Engineer: What is the target?

Analyst: An EfeO-type cupredoxin-like domain-containing protein from unclassified Elusimicrobiota, possibly just one domain of it. Structures and outcomes here are all computed; none is measured.

Engineer: The target sequence is: MNKLWVFFAVLLTVNLANAADMEFTVVAIESEGAKFWIPGSLIVKKGSKVKINRVNAIKSEPNTHGYAIDEFGIKQVIARGEPKAVTFTADKTGLFAIYCHQHPKHIGGQLLVIDK

The starting nanobody is: QVQLQESGGGLVMTGGSLRLSCAVSGRTLSNIIFAWFRQAPGKEREFVSGMRWESGTTYSADSVKDRFTISRDKTKNTVYLQMNSLKPEDTAVYYCAAGVSDSGDDFRSPDVYVYWGQGTQVTVSS

Co-folded model of the target and the binder:
């Protein structure tokens, strides 16, 4: 009786997702009654694919904090314990406000896009 | 900046059809999403249908998903809303909106859209 040898080829499928060129994590915190994102300011190269992970760690109410960069169409509300990512291409040089669109009195930050 | 201009609104009879257009101009943003919202007199603005520009993935409110279809034509830089089997309850100002998002959960919230058109009136008569 002839035995057939079965070769199992293990195919390692590597899903090369579109990786960001630059990835940041920013955390919303509260100190002395002020609410803000840390790091508050980001520096990227023009043309970079940028991913920003937002984590809201504010313990007081309300349980949400806004994250907006108007020039890049970014405007999101981030709930405590519900982190959200956003991915964009930094295709315009300049200095752009990062702010909480829910509360204009919160301390804001900046996105700086530099030429290489 | 992204600029949005709606057109194609008007008066239509119950059971009729209408196609809205949203002309997109200005800077092209990566990872951009589009949505149609509507606002009837005395009511809050509500989500109708949305799509991811690049992939064409769509999402619609349950109340319209069998009757309304969002689409786009990349060559014309235009987003459409095809509205069929129109009812008087569909009477509203319809707005086109745009923003950048990774998540499909954001399509429903007007708060995630940075750019808005001026709106086009749709009136459905009996």
């Amino acid at each position: 009786m002839n035995k057939l040898w079965v070769f199992f080829a293990v195919l390692l499928t590597v899903n090369l997702a579109n990786a960001a060129d630059m990835e940041f994590t920013v955390v919303a915190i509260e100190s002395e009654g002020a609410k803000f994102w840390i790091p508050g300011s980001l520096i990227v190269k023009k043309g970079s694919k940028v991913k920003i992970n937002r984590v809201n760690a504010i313990k007081s109410e309300p349980n949400t904090h806004g994250y907006a960069i108007d020039e890049f169409g970014i405007k999101q509300v981030i709930a405590r314990g519900e982190p959200k990512a956003v991915t964009f291409t930094a295709d315009k040089t300049g200095l752009f406000a990062i702010y909480c669109h829910q509360h204009p009195k919160h301390i804001g930050g900046q996105l700086l896009v530099i030429d290489k | 900046q992204v600029q949005l201009q709606e057109s194609g609104g008007g008066l239509v009879m119950t059971g009729g059809s209408l196609r809205l257009s949203c002309a997109v101009s200005g800077r092209t943003l990566s990872n951009i999403i589009f949505a149609w919202f509507r606002q009837a007199p005395g009511k809050e603005r509500e989500f109708v249908s949305g799509m991811r520009w690049e992939s064409g993935t769509t999402y619609s409110a349950d109340s319209v998903k069998d009757r309304f279809t969002i689409s786009r034509d990349k060559t014309k830089n235009t987003v459409y809303l095809q509205m069929n089997s129109l009812k008087p309850e569909d009477t509203a100002v319809y707005y086109c909106a745009a923003g950048v998002s990774d998540s499909g959960d954001d399509f429903r919230s007007p708060d995630v859209y940075v750019y808005w058109g001026q709106g086009t009136q749709v009136t459905v008569s009996s």

Where is the site?

Analyst: Numbering sequentially along each chain, it covers target strand residues G73 to Q76 and K84 to T89, plus loop residues D70 to F72, D91 and K92. The binder meets it with CDR1 and CDR3.

Engineer: What do G99F and R108D do in CDR3?

Analyst: Predicted affinity falls sharply. Binder G99 only grazes target G73, and R108 has no lasting contact. The mutant cannot be placed reliably, perhaps because the ring crowds the loop or the charge reversal disturbs it.

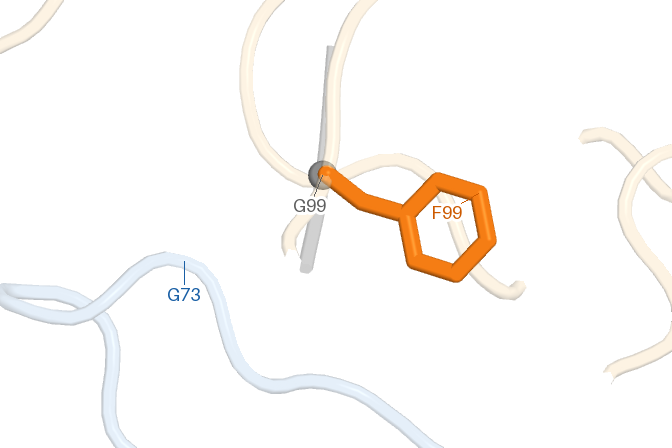
G99F near target G73, with the old side chain gray, the new one orange and target residues blue. Only one of the repeated predictions is pictured each time, with dashes for its possible hydrogen bonds; some don't hold up in repeat predictions, and the text doesn't count them.

Engineer: And D102K with D111N?

Analyst: That is expected to hurt badly. Binder D102 lies against target A85, V86 and T87 and hydrogen-bonds to T87, backbone included; D111 rests on target V77. No dependable complex emerges. Lysine may suit the threonine poorly and repel target K84.

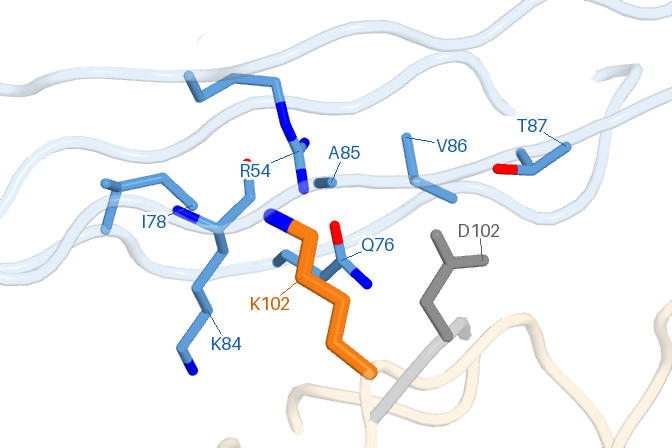
D102K overlaid on the parent pose, near target K84, A85, V86 and T87.

Engineer: Suppose G99F comes with R108Y?

Analyst: Again predicted affinity falls steeply, leaving the binder's position uncertain. With either aspartate or tyrosine at 108, suspicion falls on the shared phenylalanine beside target G73, though both mutants also lose the arginine.

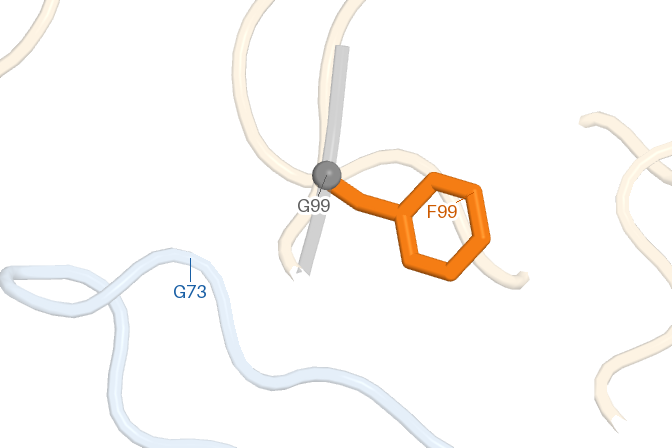
G99F beside target G73.

Engineer: How about L29R and D102E?

Analyst: They are expected to hurt a great deal, and no clear pose remains. Arginine puts charge where CDR1's L29 lies against target F72, while glutamate lengthens the acid facing target T87. Either could matter.

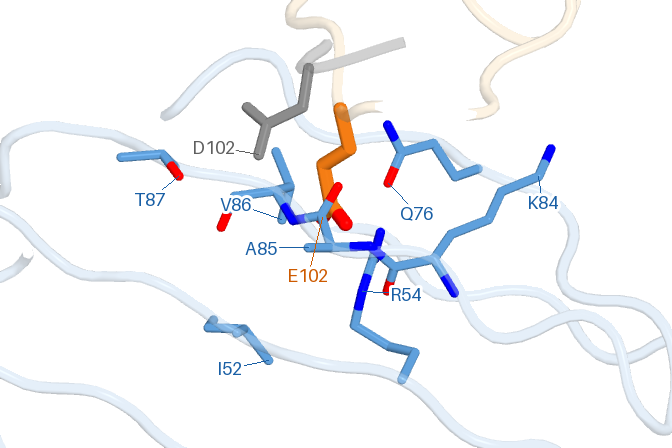
D102E superimposed on the parent pose, by target A85, V86 and T87.

Engineer: What about R27I with D111N?

Analyst: Predicted affinity falls a long way. Binder R27 forms a salt bridge with target D91 and hydrogen-bonds to the E71 backbone; isoleucine's side chain can do neither. That may explain the unresolved pose, although N111 also removes a charge near target V77.

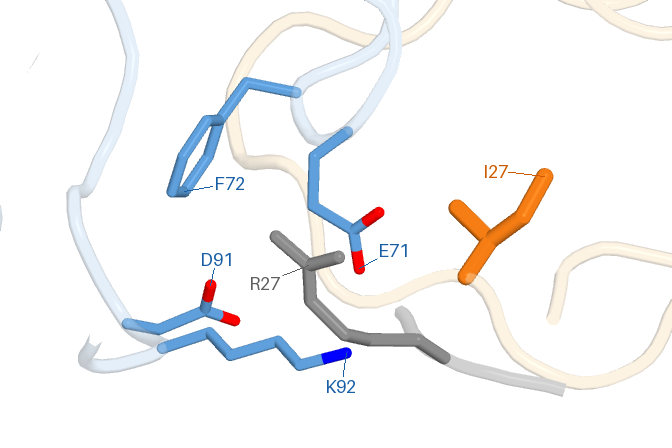
R27I laid onto the parent pose, near target E71, D91 and K92.

Engineer: S30A and V100K?

Analyst: Expect them to hurt severely, with no trustworthy placement. Alanine lacks the hydroxyl of binder S30, which hydrogen-bonds to target T89. Binder V100 pairs backbones with target G73 and nestles against I74, probably a poor setting for a charge.

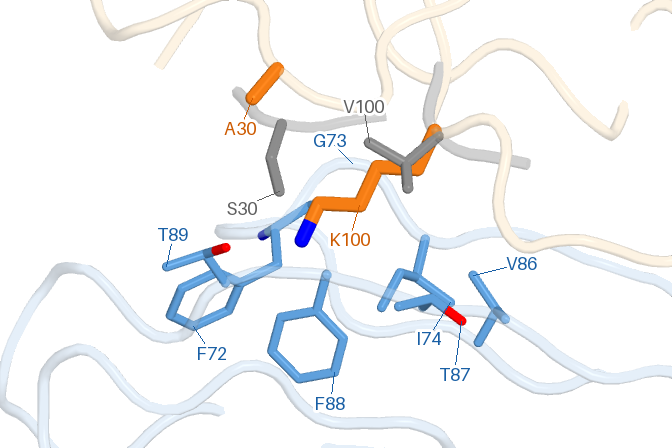
V100K and S30A overlaid on the parent pose, near target G73, I74 and T89.

Engineer: What happens with F107A and Y115F?

Analyst: Predicted affinity rises, and this becomes the parent sequence. Binder F115 still covers target G73 but gives up tyrosine's hydrogen bond to the D70 backbone. Position 107 has no persistent contact either way, while binder D106 now lies against target K84. Removing the ring at 107 may let CDR3 settle, but neither substitution is isolated.

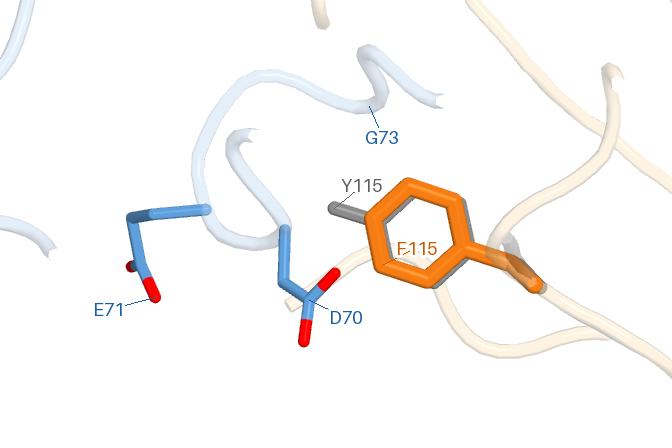
Y115F beside target D70, E71 and G73.

Engineer: From there, V100W and D106T?

Analyst: A large fall in predicted affinity follows, without a credible complex. Tryptophan may be too big for valine's place against target G73 and I74, and threonine cannot keep binder D106's salt bridge to target K84.

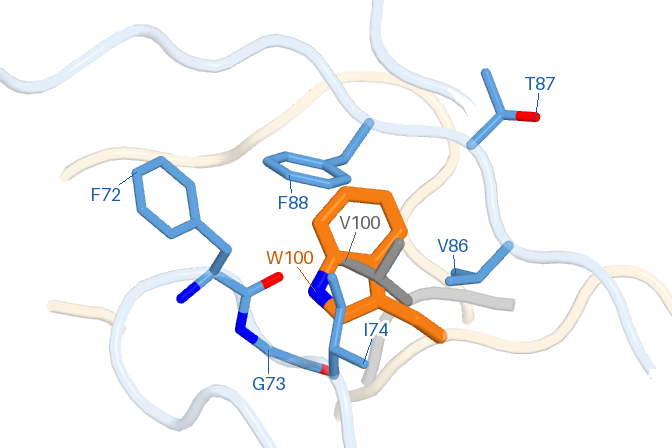
V100W superimposed on the parent pose, near target G73 and I74.

Engineer: What do S30K and Y113K give?

Analyst: They are expected to hurt. The binder adopts a different pose: K30 loses serine's hydrogen bonds to target T89, and position 113, formerly brushing target K75, now meets target Y99. Added positive charge may be unwelcome at a site bearing lysines.

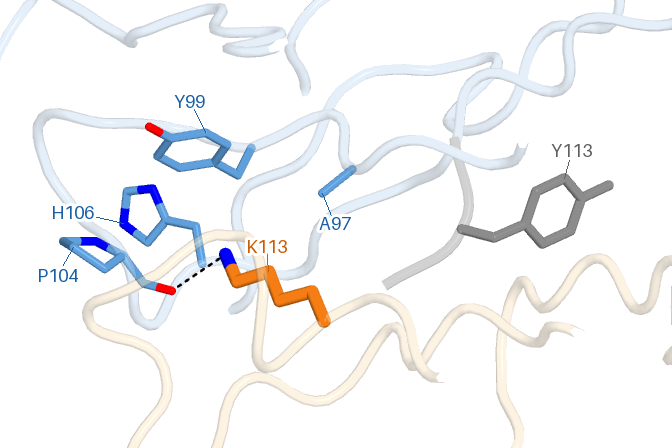
Y113K with the old binder laid onto the new pose, near target A97, Y99, P104 and H106.

Engineer: And I32A with G99Q?

Analyst: This pair is expected to help and joins the parent sequence. Binder position 32 stays off the target, and Q99 only skims target G73, as glycine does. Binder S101 gains a hydrogen bond to target Q76, but L29 leaves target F72, S30 keeps only its bond to the T89 backbone, and D106 loses its packing against target K84. That trade does not clearly explain the gain.

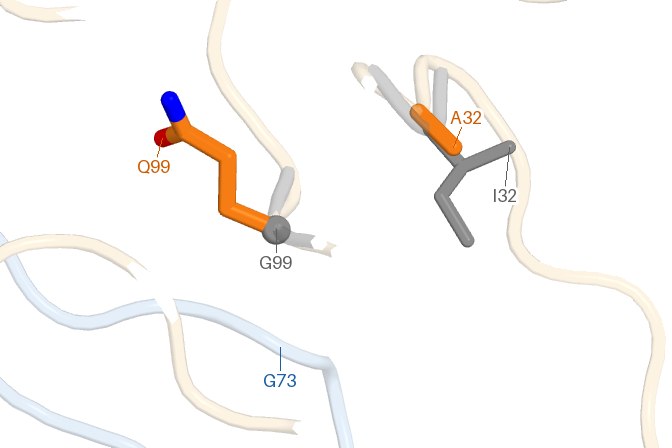
G99Q and I32A, with target G73.

Engineer: How do Q99F and F115Y fare?

Analyst: Predicted affinity falls. Binder Y115 trades packing on target G73 for hydrogen bonds to the backbone of D70 and E71. F99 touches G73 as faintly as glutamine, so its bulk adds no evident contact.

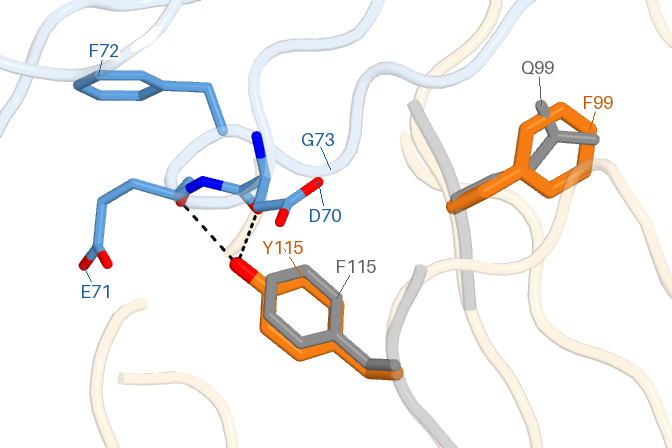
F115Y and Q99F near target D70, E71, F72 and G73.

Engineer: R27S together with V114D?

Analyst: They are expected to hurt heavily, and the pose becomes indeterminate. Serine cannot replace binder R27's salt bridges, here to target E71 and D91. Binder V114 sits against target D70, G73 and K75, where aspartate might be repelled by D70.

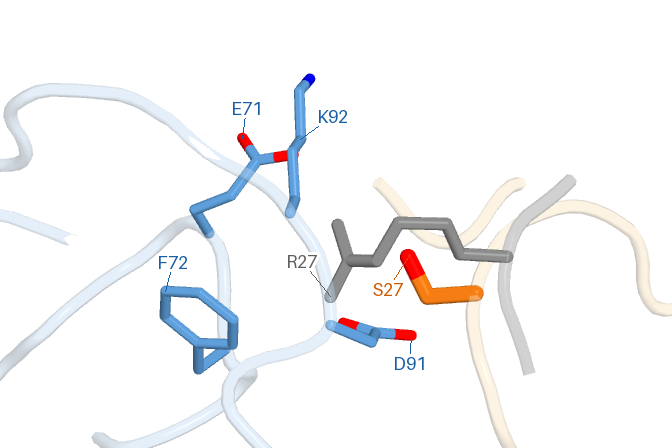
R27S laid onto the parent pose, near target E71, D91 and K92.

Engineer: What about D111E and V112N?

Analyst: Predicted affinity rises, so both enter the parent sequence. These CDR3 positions only brush target K75 before and after, N112 also skims target Q76, and binder S101 loses its hydrogen bond to Q76. A longer acid and a polar amide could suit this edge, but the contacts do not account for the gain.

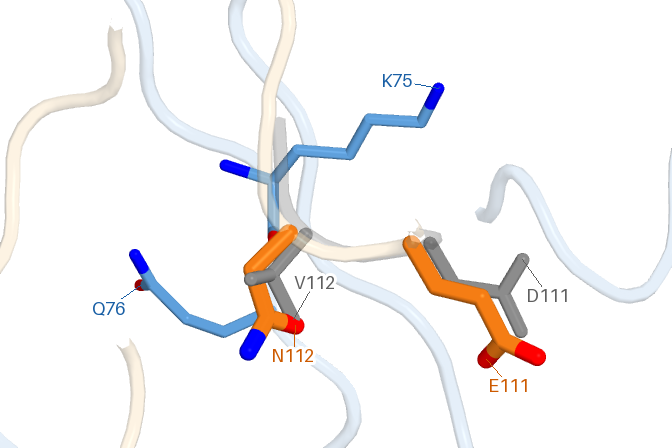
D111E and V112N beside target K75 and Q76.

Engineer: And Q99F with E111D?

Analyst: Here predicted affinity falls sharply. Binder D111 and Y113 gain backbone hydrogen bonds to target K75, and D105 bonds to target Q76. However, V100 comes off target I74 and D106 loses its salt bridge to target K84. F99 still only grazes target G73. The lost contacts may matter more than the new ones.

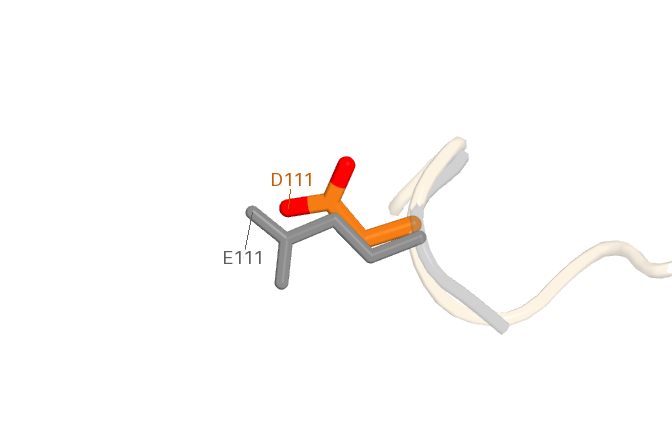
E111D, with no target residue close enough to draw.

Engineer: N112S and F115Y?

Analyst: Predicted affinity is essentially unchanged, and the parent sequence stays. Binder S112 brushes target K75 but no longer Q76, Y115 again swaps target G73 for the D70 and E71 backbone, and V100 gains contact with target F72. Tyrosine seems tolerable, which hints that F99 is the burden when those two are paired.

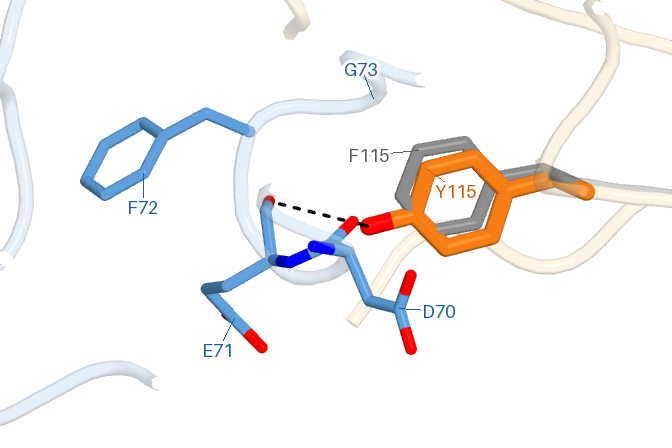
F115Y near target D70, E71, F72 and G73.

Engineer: What comes of D102G and D106N?

Analyst: They are expected to hurt greatly, leaving no convincing arrangement. Glycine removes the side chain lying along target A85 to T87, and asparagine lacks the charge to pair with target K84. Both losses probably weaken the hold on that strand.

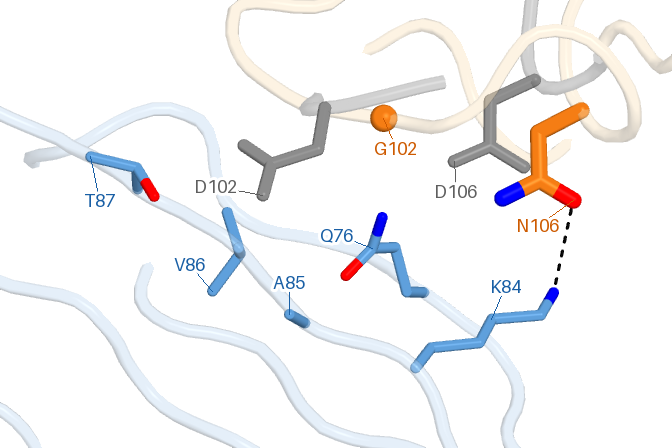
D102G and D106N beside target K84, A85, V86 and T87.

Engineer: How about T28I and S101L?

Analyst: Predicted affinity falls. Both remain peripheral, binder I28 by target D91 and L101 by target Q76, polar neighbors offering little to hydrophobic side chains. Binder L29 and S30 regain contacts with target F72 and T89, but D106's salt bridge to target K84 disappears, which may outweigh them.

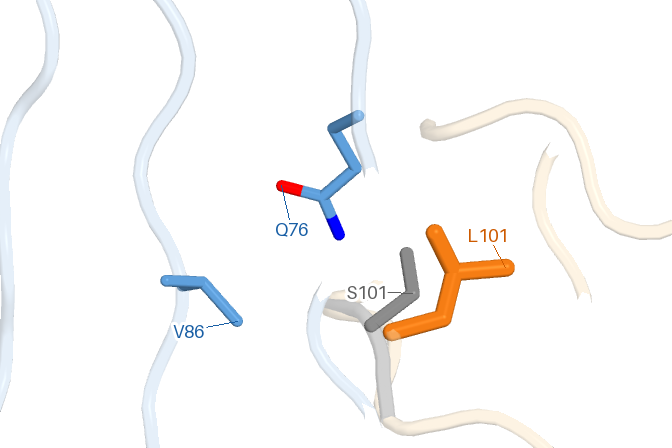
S101L near target Q76 and V86.

Engineer: And S30Y with D102E?

Analyst: The combination is expected to hurt. Binder E102 keeps aspartate's packing and hydrogen bonds along target A85 to T87, whereas Y30 loses the bond to the target T89 backbone and makes only glancing contact. That points toward tyrosine, without clearing glutamate.

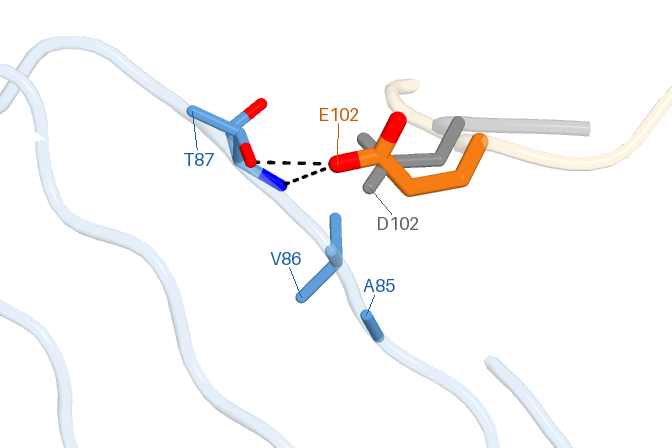
D102E against target A85, V86 and T87.

Engineer: Which design comes out best?

Analyst: The one carrying I32A, G99Q, F107A, D111E, V112N and Y115F. Its predicted affinity is far above the start's, and its interface is modelled with confidence.

Its sequence is: QVQLQESGGGLVMTGGSLRLSCAVSGRTLSNAIFAWFRQAPGKEREFVSGMRWESGTTYSADSVKDRFTISRDKTKNTVYLQMNSLKPEDTAVYYCAAQVSDSGDDARSPENYVFWGQGTQVTVSS

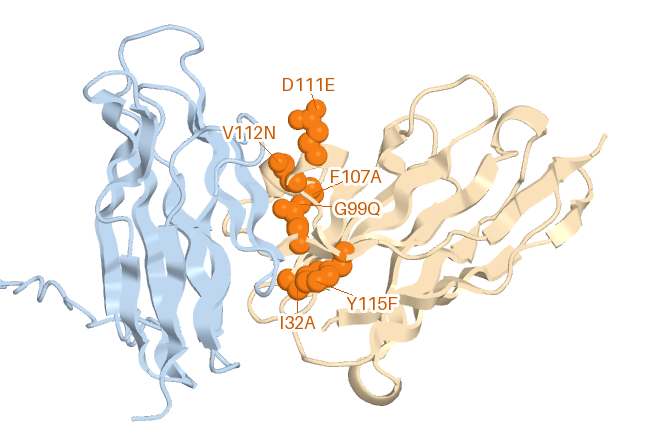
The final complex, with the target pale blue, the binder pale orange and side chains that differ from the start as orange spheres.

Engineer: So what does this target want from a binder?

Analyst: In CDR1, the predictions favor arginine at 27 for target E71 and D91, with a small serine at 30 and asparagine at 31 bonding to the target backbone at T89 and T87. In CDR3, they favor a compact valine at 100 against target G73 and I74, aspartate at 102 along A85 to T87, and an acid at 106 for K84. Binder V114 and an aromatic ring at 115 cover target G73.

The predicted gains come mostly with changes outside these anchors, including alanines at binder positions 32 and 107 and polar residues at 99, 111 and 112. Because substitutions come in pairs, individual effects remain inferences. The predictions argue against phenylalanine at 99, bulk at 30 or 100, added lysines, and removing the charges at 27, 102 or 106.